Designing a minibinder for a phage gp6-like head-tail connector protein

Target, from Pleomorphomonadaceae: MSVELMIQPATEPLTLAEAKAFLRLGGDAEDELVTALILAARLAVEQLSRRRLIAQTLRARFDRLPRTRTLRLAAGPVIEVAALEVAGPDGELVPIVPSAYAVDLVGEVARIDVKVPLSPGLRFGGIAVTYVAGFGATAGDVPEPLRQAMRLLVAHWFENRGDARAAGLPEAVVGLVAPFRRTGLAA

Starting binder: RSRLSDEDREILDELREELEEQARFFFKQNKGASPRAFRRLYQAFEEFIDGLEEWLEEEAERQ

Modelled complex:
């Protein structure tokens, strides 16, 4: 299974103004740098928490339908499954009618029960699921611990001027993301 | 020598590719961004990947 970002989130979970306030910055001299660090912090927190923060559209590709006929979507929370599609030999995606599959969004992992056989015309990635994942449409929908983890990462990178010597992930960030990882792993 | 499984290495390689795509998207959205902003973005990415790799190695030792 591979996952591609199709539509970026509409905004960041941490605004430039919020980040600058946390860094105690006046003026706009560091705006480009802080904007870049907000992006890095979001991507890091999404990876560490195994969640997408603000609603964004993803496409998952599968090589085949498992024997269980269940497709599992990584990176929740899943808000909506927009389409299940199968590629022809030319790679063109053809929608499967919604009555041919059932979507379960109740649990931690979104599942799609496919009621019909699928015959992808591609050897790899011939089954495509387009879905929306995130805690909601705005920064206010994102759990505060994850927003705080972003603030801490922005500050950490802002004050570490290219020191490439890794000290590991900041302990405070690890602690804030740990409840969101399904395996419960903490360093 | 890394203690990472082949699966963890594949995850890290895929993450690097995703970060490159996001950097290209950032550049397009922020036309004229200074080379300093790009260098700091890539430095943050490298530090994150290194930290994540270390964390995954520590998890492997505990299991």
């Amino acid at each position: 299974m591979s996952v591609e970002l199709m539509i970026q989130p509409a905004t960041e979970p941490l605004t430039l103004a919020e980040a600058k306030a946390f860094l105690r910055l006046g003026g706009d001299a560091e705006d480009e740098l802080v904007t870049a660090l907000i992006l890095a912090a979001r991507l890091a927190v999404e990876q560490l928490s195994r969640r997408r923060l603000i609603a964004q559209t993803l496409r998952a590709r599968f090589d085949r339908l498992p024997r269980t006929r269940t497709l599992r979507l990584a990176a929740g929370p899943v808000i909506e499954v927009a389409a299940l599609e199968v590629a022809g030999p030319d790679g063109e995606l053809v929608p499967i009618v919604p009555s041919a599959y059932a979507v379960d969004l109740v649990g931690e992992v979104a599942r799609i029960d496919v009621k019909v056989p699928l015959s992808p015309g591609l050897r790899f990635g011939g089954i495509a699921v387009t879905y929306v994942a995130g805690f909601g449409a705005t920064a206010g929908d994102v759990p505060e611990p994850l927003r705080q983890a972003m603030r801490l990462l922005v500050a950490h990178w802002f004050e570490n001027r290219g020191d490439a010597r890794a000290a590991g992930l900041p302990e405070a960030v690890v602690g804030l993301v740990a409840p969101f990882r399904r395996t419960g792993l903490a360093a | 020598r890394s203690r990472l499984s082949d699966e963890d290495r594949e995850i890290l390689d895929e993450l690097r590719e995703e970060l490159e795509e996001q950097a290209r998207f950032f550049f397009k959205q922020n036309k004229g961004a200074s080379p300093r902003a790009f260098r700091r973005l890539y430095q943050a990415f490298e530090e994150f990947i290194d930290g994540l790799e270390e964390w995954l190695e520590e998890e492997a030792e505990r299991q």

The site is mostly helical. Target Ala36, Leu39, Ala40, Leu43, Leu48, Trp157 and Leu169 offer nonpolar surface, with acidic Glu30 and Glu32 toward one end and Arg181 toward the other. The 63-residue binder meets it with two helices and their connecting loop.

All structures and outcomes here come from computation rather than experiment. Mutations always refer to the binder, and each variant is built on and compared with the current lead, initially the starting binder.

1. Loop residue Ala33 grazes target Glu32, and Phe45 in helix 2 rests on target Ala40 and Leu43. Is the variant with p.Ala33Asn and p.Phe45Val predicted to bind more tightly than the current lead? Prediction: No, far less tightly. No reliable complex emerges, possibly because valine is too short to replace the ring.

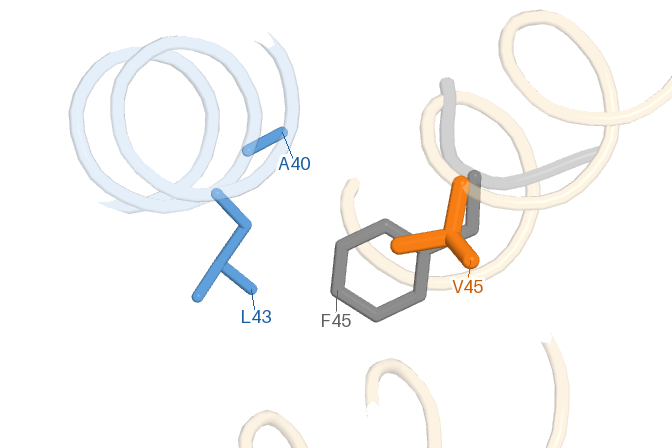
Mutation p.Phe45Val, with the old side chain gray, the new one orange, and target Ala40 and Leu43 blue. The close-ups each come from a single predicted structure, whose polar contacts are dashed; the discussion ignores those that don't recur across predictions.

2. Phe25 in helix 1 meets target Gln8, loop residue Asn30 has no steady partner, and Phe45 covers target Ala40 and Leu43. Do p.Phe25Val, p.Asn30Leu and p.Phe45Leu make the modelled binder less sticky? Prediction: Yes, less sticky. Leu45 keeps both partners, but Val25 and Leu30 only brush target Gln8 and Thr35, respectively. Lost hydrogen bonds to target Gln8 and His156 may contribute.

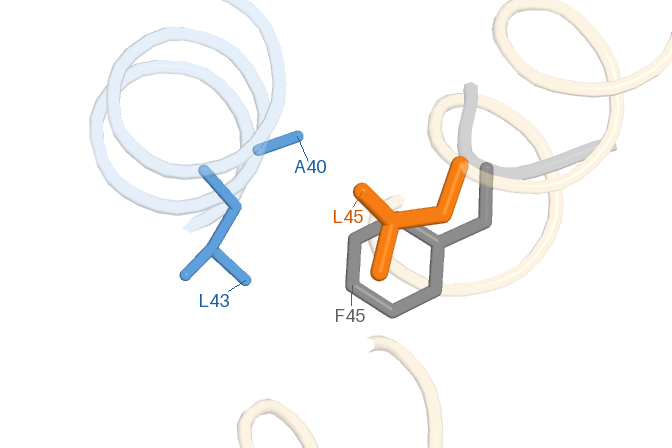
Mutation p.Phe45Leu beside target Ala40 and Leu43.

3. In helix 2, Phe45 covers target Ala40 and Leu43, Gly51 skims target Gly168 and Leu169, and Trp55 contacts target Leu48, Leu169, Val174 and Arg181. Are p.Phe45Ala, p.Gly51Ala and p.Trp55Phe harmful or helpful? Prediction: Very harmful, apparently. The binder finds no convincing placement, perhaps because alanine leaves Phe45's nonpolar patch uncovered.

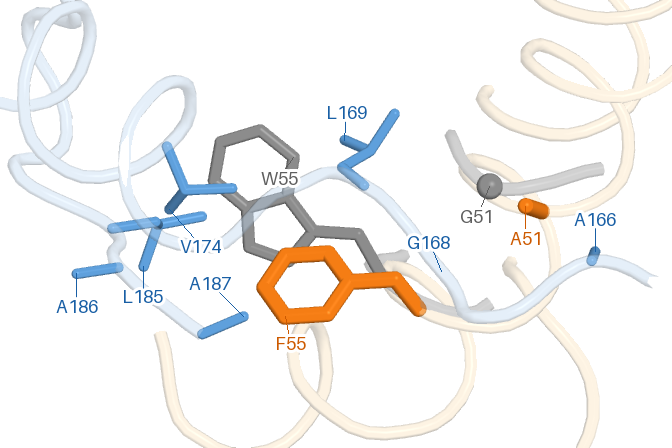
Mutations p.Trp55Phe and p.Gly51Ala, overlaid on the earlier pose, near target Gly168, Leu169 and Val174.

4. Gln22 in helix 1 hydrogen-bonds to target Gln8 and touches target Leu43, while Phe48 in helix 2 sits among target Ala44, Gln47, Leu48 and Leu169. Would p.Gln22Tyr and p.Phe48Trp strengthen computed binding? Prediction: No, it would weaken greatly. No dependable structure results; the larger rings may not fit.

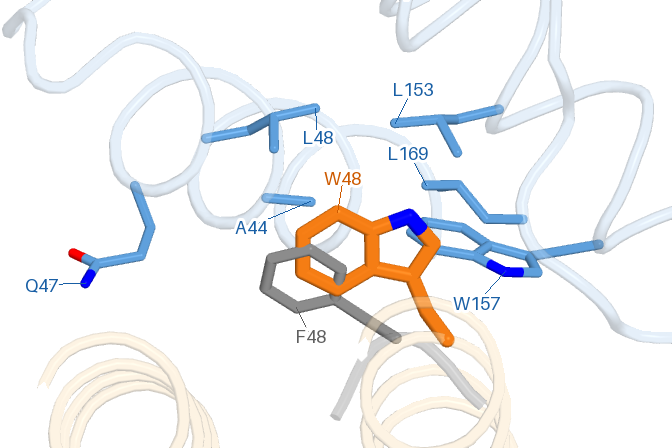
Mutation p.Phe48Trp among target Ala44, Gln47, Leu48 and Leu169.

5. Ala33 grazes target Glu32, and Leu41 in helix 2 lies against target Ala36, Leu39 and Ala40. Is tighter binding expected with p.Ala33Lys and p.Leu41Tyr? Prediction: No, much looser. Both new residues keep those contacts, and binder Glu59 pairs with target Arg181. However, Phe45 loses its packing and binder Ser34 its backbone hydrogen bond to target Glu32, suggesting that tyrosine wedges the surfaces apart.

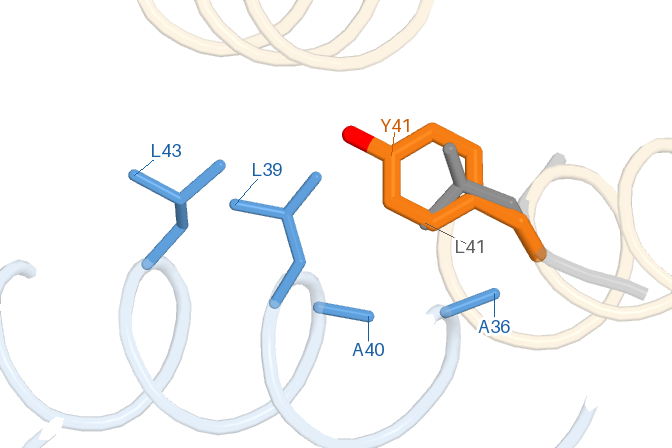
Mutation p.Leu41Tyr against target Ala36, Leu39 and Ala40.

6. Leu41 and Phe48 cover the target helix from Ala36 to Leu48, while binder Asp50 lacks a steady contact. Do p.Leu41Gln, p.Phe48Arg and p.Asp50Phe reduce predicted stickiness? Prediction: Yes, sharply. The complex cannot be modelled with confidence. Burying polar and charged groups against this nonpolar stretch is probably costly.

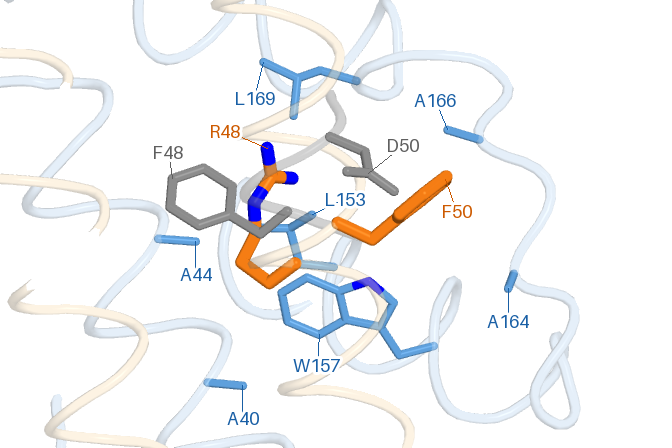
Mutations p.Phe48Arg and p.Asp50Phe, overlaid on the earlier pose, near target Ala44, Trp157 and Leu169.

7. Ile11 in helix 1 brushes target Gln47. In helix 2, Ala44 meets target Trp157, and Trp55 contacts target Leu48, Leu169, Val174 and Arg181. Do p.Ile11Arg, p.Ala44Val and p.Trp55Phe harm or help? Prediction: They apparently help, and this variant becomes the current lead. Arg11 and Val44 keep the old partners, Phe55 keeps all but Leu48, and Glu59 gains a salt bridge to target Arg181. Valine may fit the Trp157 ring more snugly, though no mutation can be credited alone.

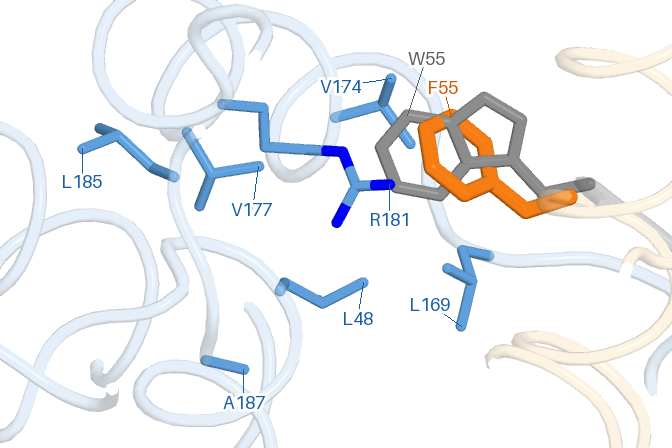
Mutation p.Trp55Phe near target Leu169, Val174 and Arg181.

8. Along helix 2, Ala37 touches target Glu32, Leu41 touches target Ala36, and Glu59 forms salt bridges with target Arg50 and Arg181. Would p.Ala37His, p.Leu41Phe and p.Glu59Tyr strengthen modelled binding? Prediction: No, it would weaken severely. No trustworthy arrangement appears. Crowding and the loss of charge pairing are both plausible causes.

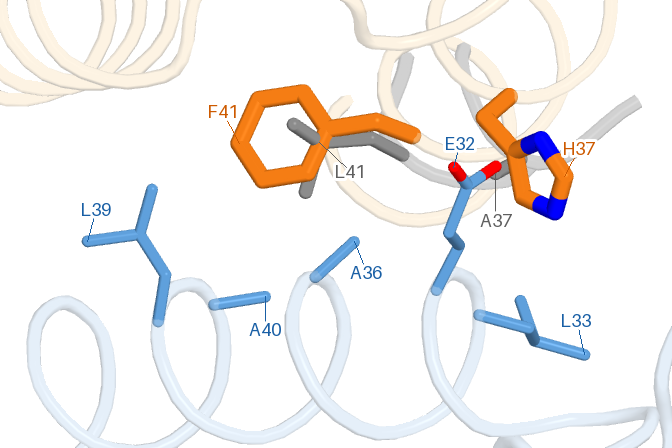
Mutations p.Leu41Phe and p.Ala37His beside target Glu32, Ala36 and Ala40.

9. Ala33 now rests on target Glu32, and Leu52 in helix 2 scarcely reaches target Leu48 and Leu169. Are p.Ala33Met and p.Leu52Phe predicted to tighten binding? Prediction: Yes, and this variant becomes the current lead. Met33 stays on target Glu32, Phe52 presses against target Gln47 and Leu48, and Phe55 regains target Leu48. The ring probably fills space that leucine leaves open.

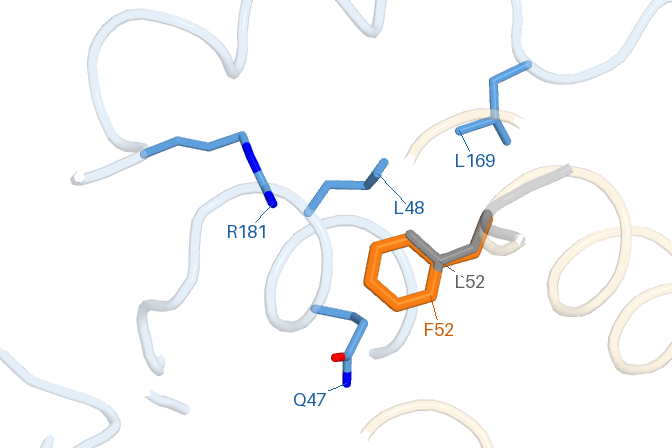
Mutation p.Leu52Phe beside target Gln47 and Leu48.

10. In helix 1, Leu19 and Gln22 lean on target Leu43, and Gln22 hydrogen-bonds to target Gln8. Do p.Leu19Asn and p.Gln22Glu make the modelled binder less sticky? Prediction: No, about equally sticky, so the current lead stays. Asn19 only grazes Leu43, while Glu22 keeps its packing without the hydrogen bond. The lost interactions seem dispensable here.

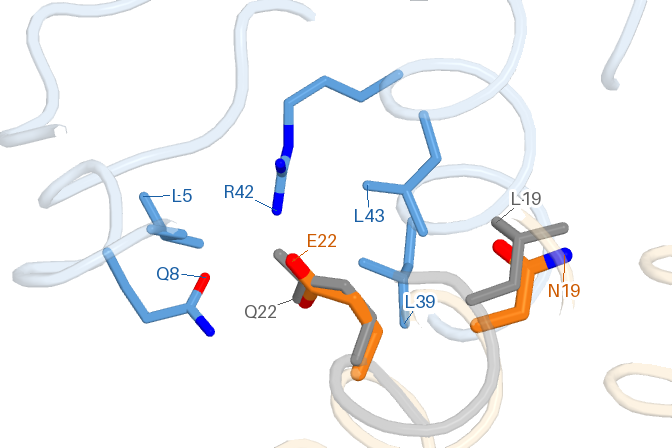
Mutations p.Gln22Glu and p.Leu19Asn near target Gln8 and Leu43.

11. Met33 contacts target Glu32, and Phe52 contacts target Gln47 and Leu48. Are p.Met33His and p.Phe52Gln harmful or helpful? Prediction: Very harmful, apparently. His33 has no lasting contact, Gln52 only skims the surface, and Phe55 loses target Leu48, Leu169 and Val174. A nonpolar residue at 52 may help seat Phe55.

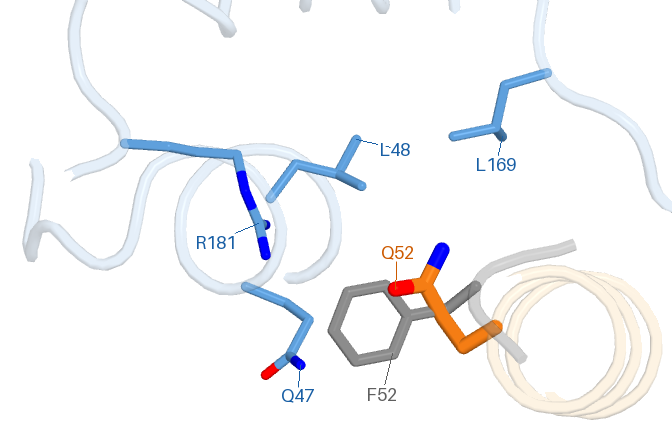
Mutation p.Phe52Gln near target Gln47, Leu48 and Leu169.

12. Arg40 in helix 2 lies on target Leu33 and hydrogen-bonds to the backbone of target Trp157; Glu59 pairs with target Arg50 and Arg181. Would p.Arg40Gly and p.Glu59Tyr strengthen computed binding? Prediction: No, it would weaken greatly. Both positions disengage, and binder Arg11 sits close to those two arginines, probably adding repulsion to the lost attraction.

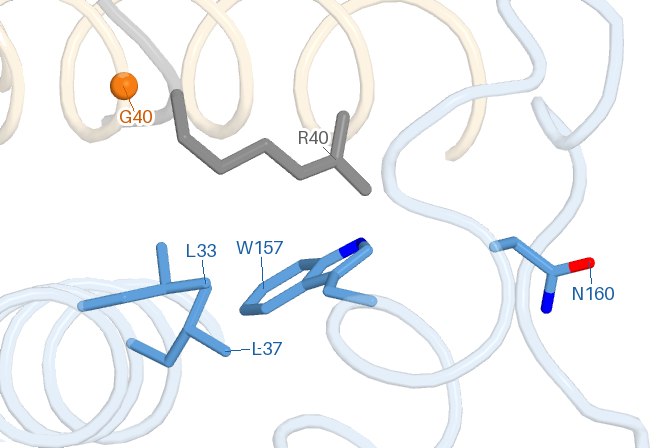
Mutation p.Arg40Gly near target Leu33 and Trp157.

13. Glu10 in helix 1 has no steady partner, and Ala37 touches target Glu32. Is tighter binding expected with p.Glu10Gln and p.Ala37Thr? Prediction: No, about as tight, and neither is kept. Gln10 remains free, while Thr37 adds a hydrogen bond to Glu32. That bond may merely replace one with water.

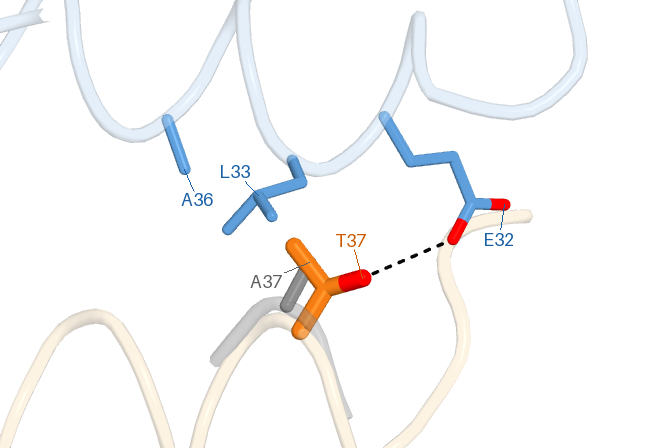
Mutation p.Ala37Thr beside target Glu32.

14. Glu10 is unengaged, Phe26 in helix 1 covers target Thr35, Ala36 and Leu39, and Val44 meets target Trp157. Do p.Glu10Ser, p.Phe26Tyr and p.Val44Gly reduce predicted stickiness? Prediction: Yes, greatly. Ser10 stays unengaged, Tyr26 retains only Leu39, Gly44 hardly reaches Trp157, and Phe55 loses some packing. The added hydroxyl may fit poorly, and glycine may destabilize helix 2.

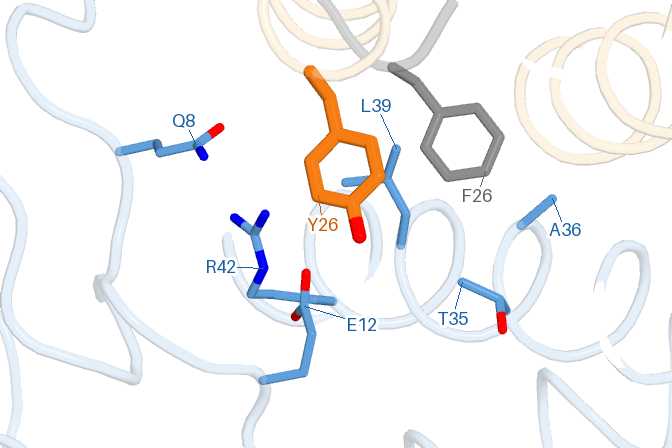
Mutation p.Phe26Tyr near target Thr35, Ala36 and Leu39.

15. Gln22 contacts target Gln8 and Leu43, Phe25 meets target Gln8, and Met33 rests on target Glu32. Do p.Gln22Asp, p.Phe25Gln and p.Met33Asn harm or help? Prediction: They apparently harm. Asp22 keeps only Leu43, Gln25 disengages, and Asn33 just brushes Glu32, which loses its hydrogen bond to the backbone of binder Ser34. Several small losses probably add up.

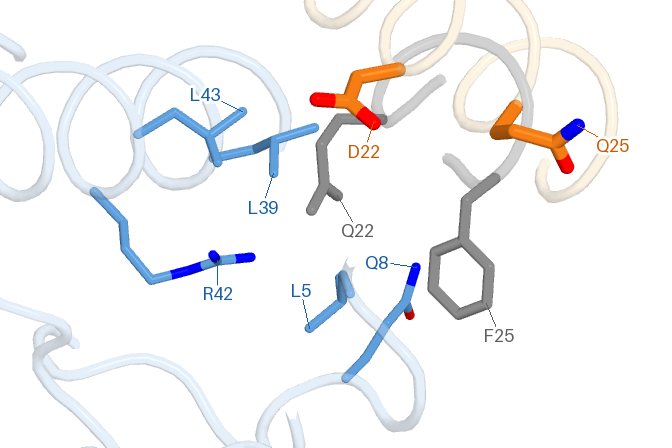
Mutations p.Gln22Asp and p.Phe25Gln near target Gln8 and Leu43.

16. Phe25 meets target Gln8, and Glu47 in helix 2 lies against target Arg165. Would p.Phe25His and p.Glu47Asp strengthen modelled binding? Prediction: No, it would stay about the same, so neither is kept. His25 preserves the Gln8 contact, while Asp47 merely grazes target Ala164. Another ring seems adequate at 25, and the Arg165 contact appears optional.

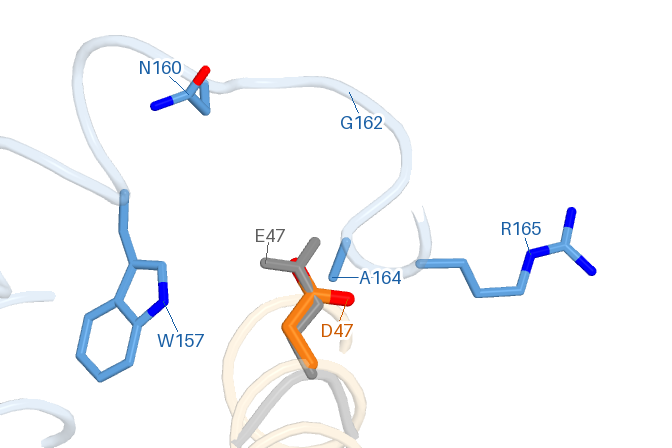
Mutation p.Glu47Asp near target Ala164 and Arg165.

The best design overall is variant 9, carrying p.Ile11Arg, p.Ala33Met, p.Ala44Val, p.Leu52Phe and p.Trp55Phe. It is predicted to bind better than the start, with a confidently modelled interface.

Final binder: RSRLSDEDRERLDELREELEEQARFFFKQNKGMSPRAFRRLYQVFEEFIDGFEEFLEEEAERQ

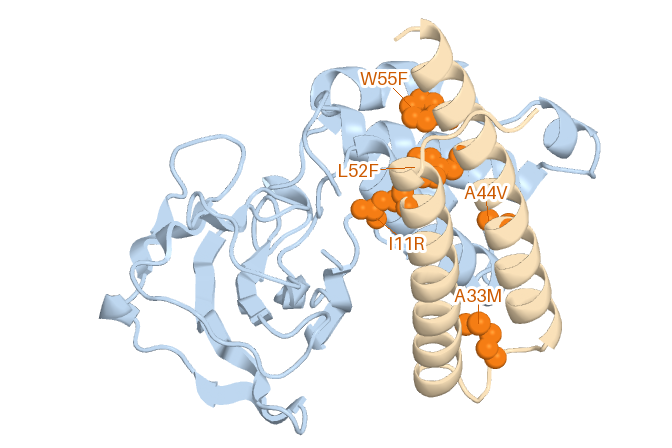
The final complex, with the target pale blue, the binder pale orange and the changed side chains as orange spheres.

Because every variant combines mutations, preferences at single positions are inferences. The predictions favor a nonpolar face on helix 2: Leu41 and Phe45 along the target's Ala36 to Leu43, Val44 on target Trp157, and Phe48, Phe52 and Phe55 around target Leu48. Phe26 extends this face from helix 1. Around it, they favor binder Ser34 and Arg36 facing target Glu32 and Glu30, binder Arg40 reaching the backbone of target Trp157, and an acid at binder position 59 for target Arg50 and Arg181.

Binder positions 10, 19, 22, 25, 37 and 47 tolerate certain polar replacements, without predicted gain. The predictions disfavor aromatic or polar residues at 41, smaller ones at 45, tryptophan or arginine at 48, glutamine at 52, tyrosine at 26 or 59, and glycine at 40 or 44.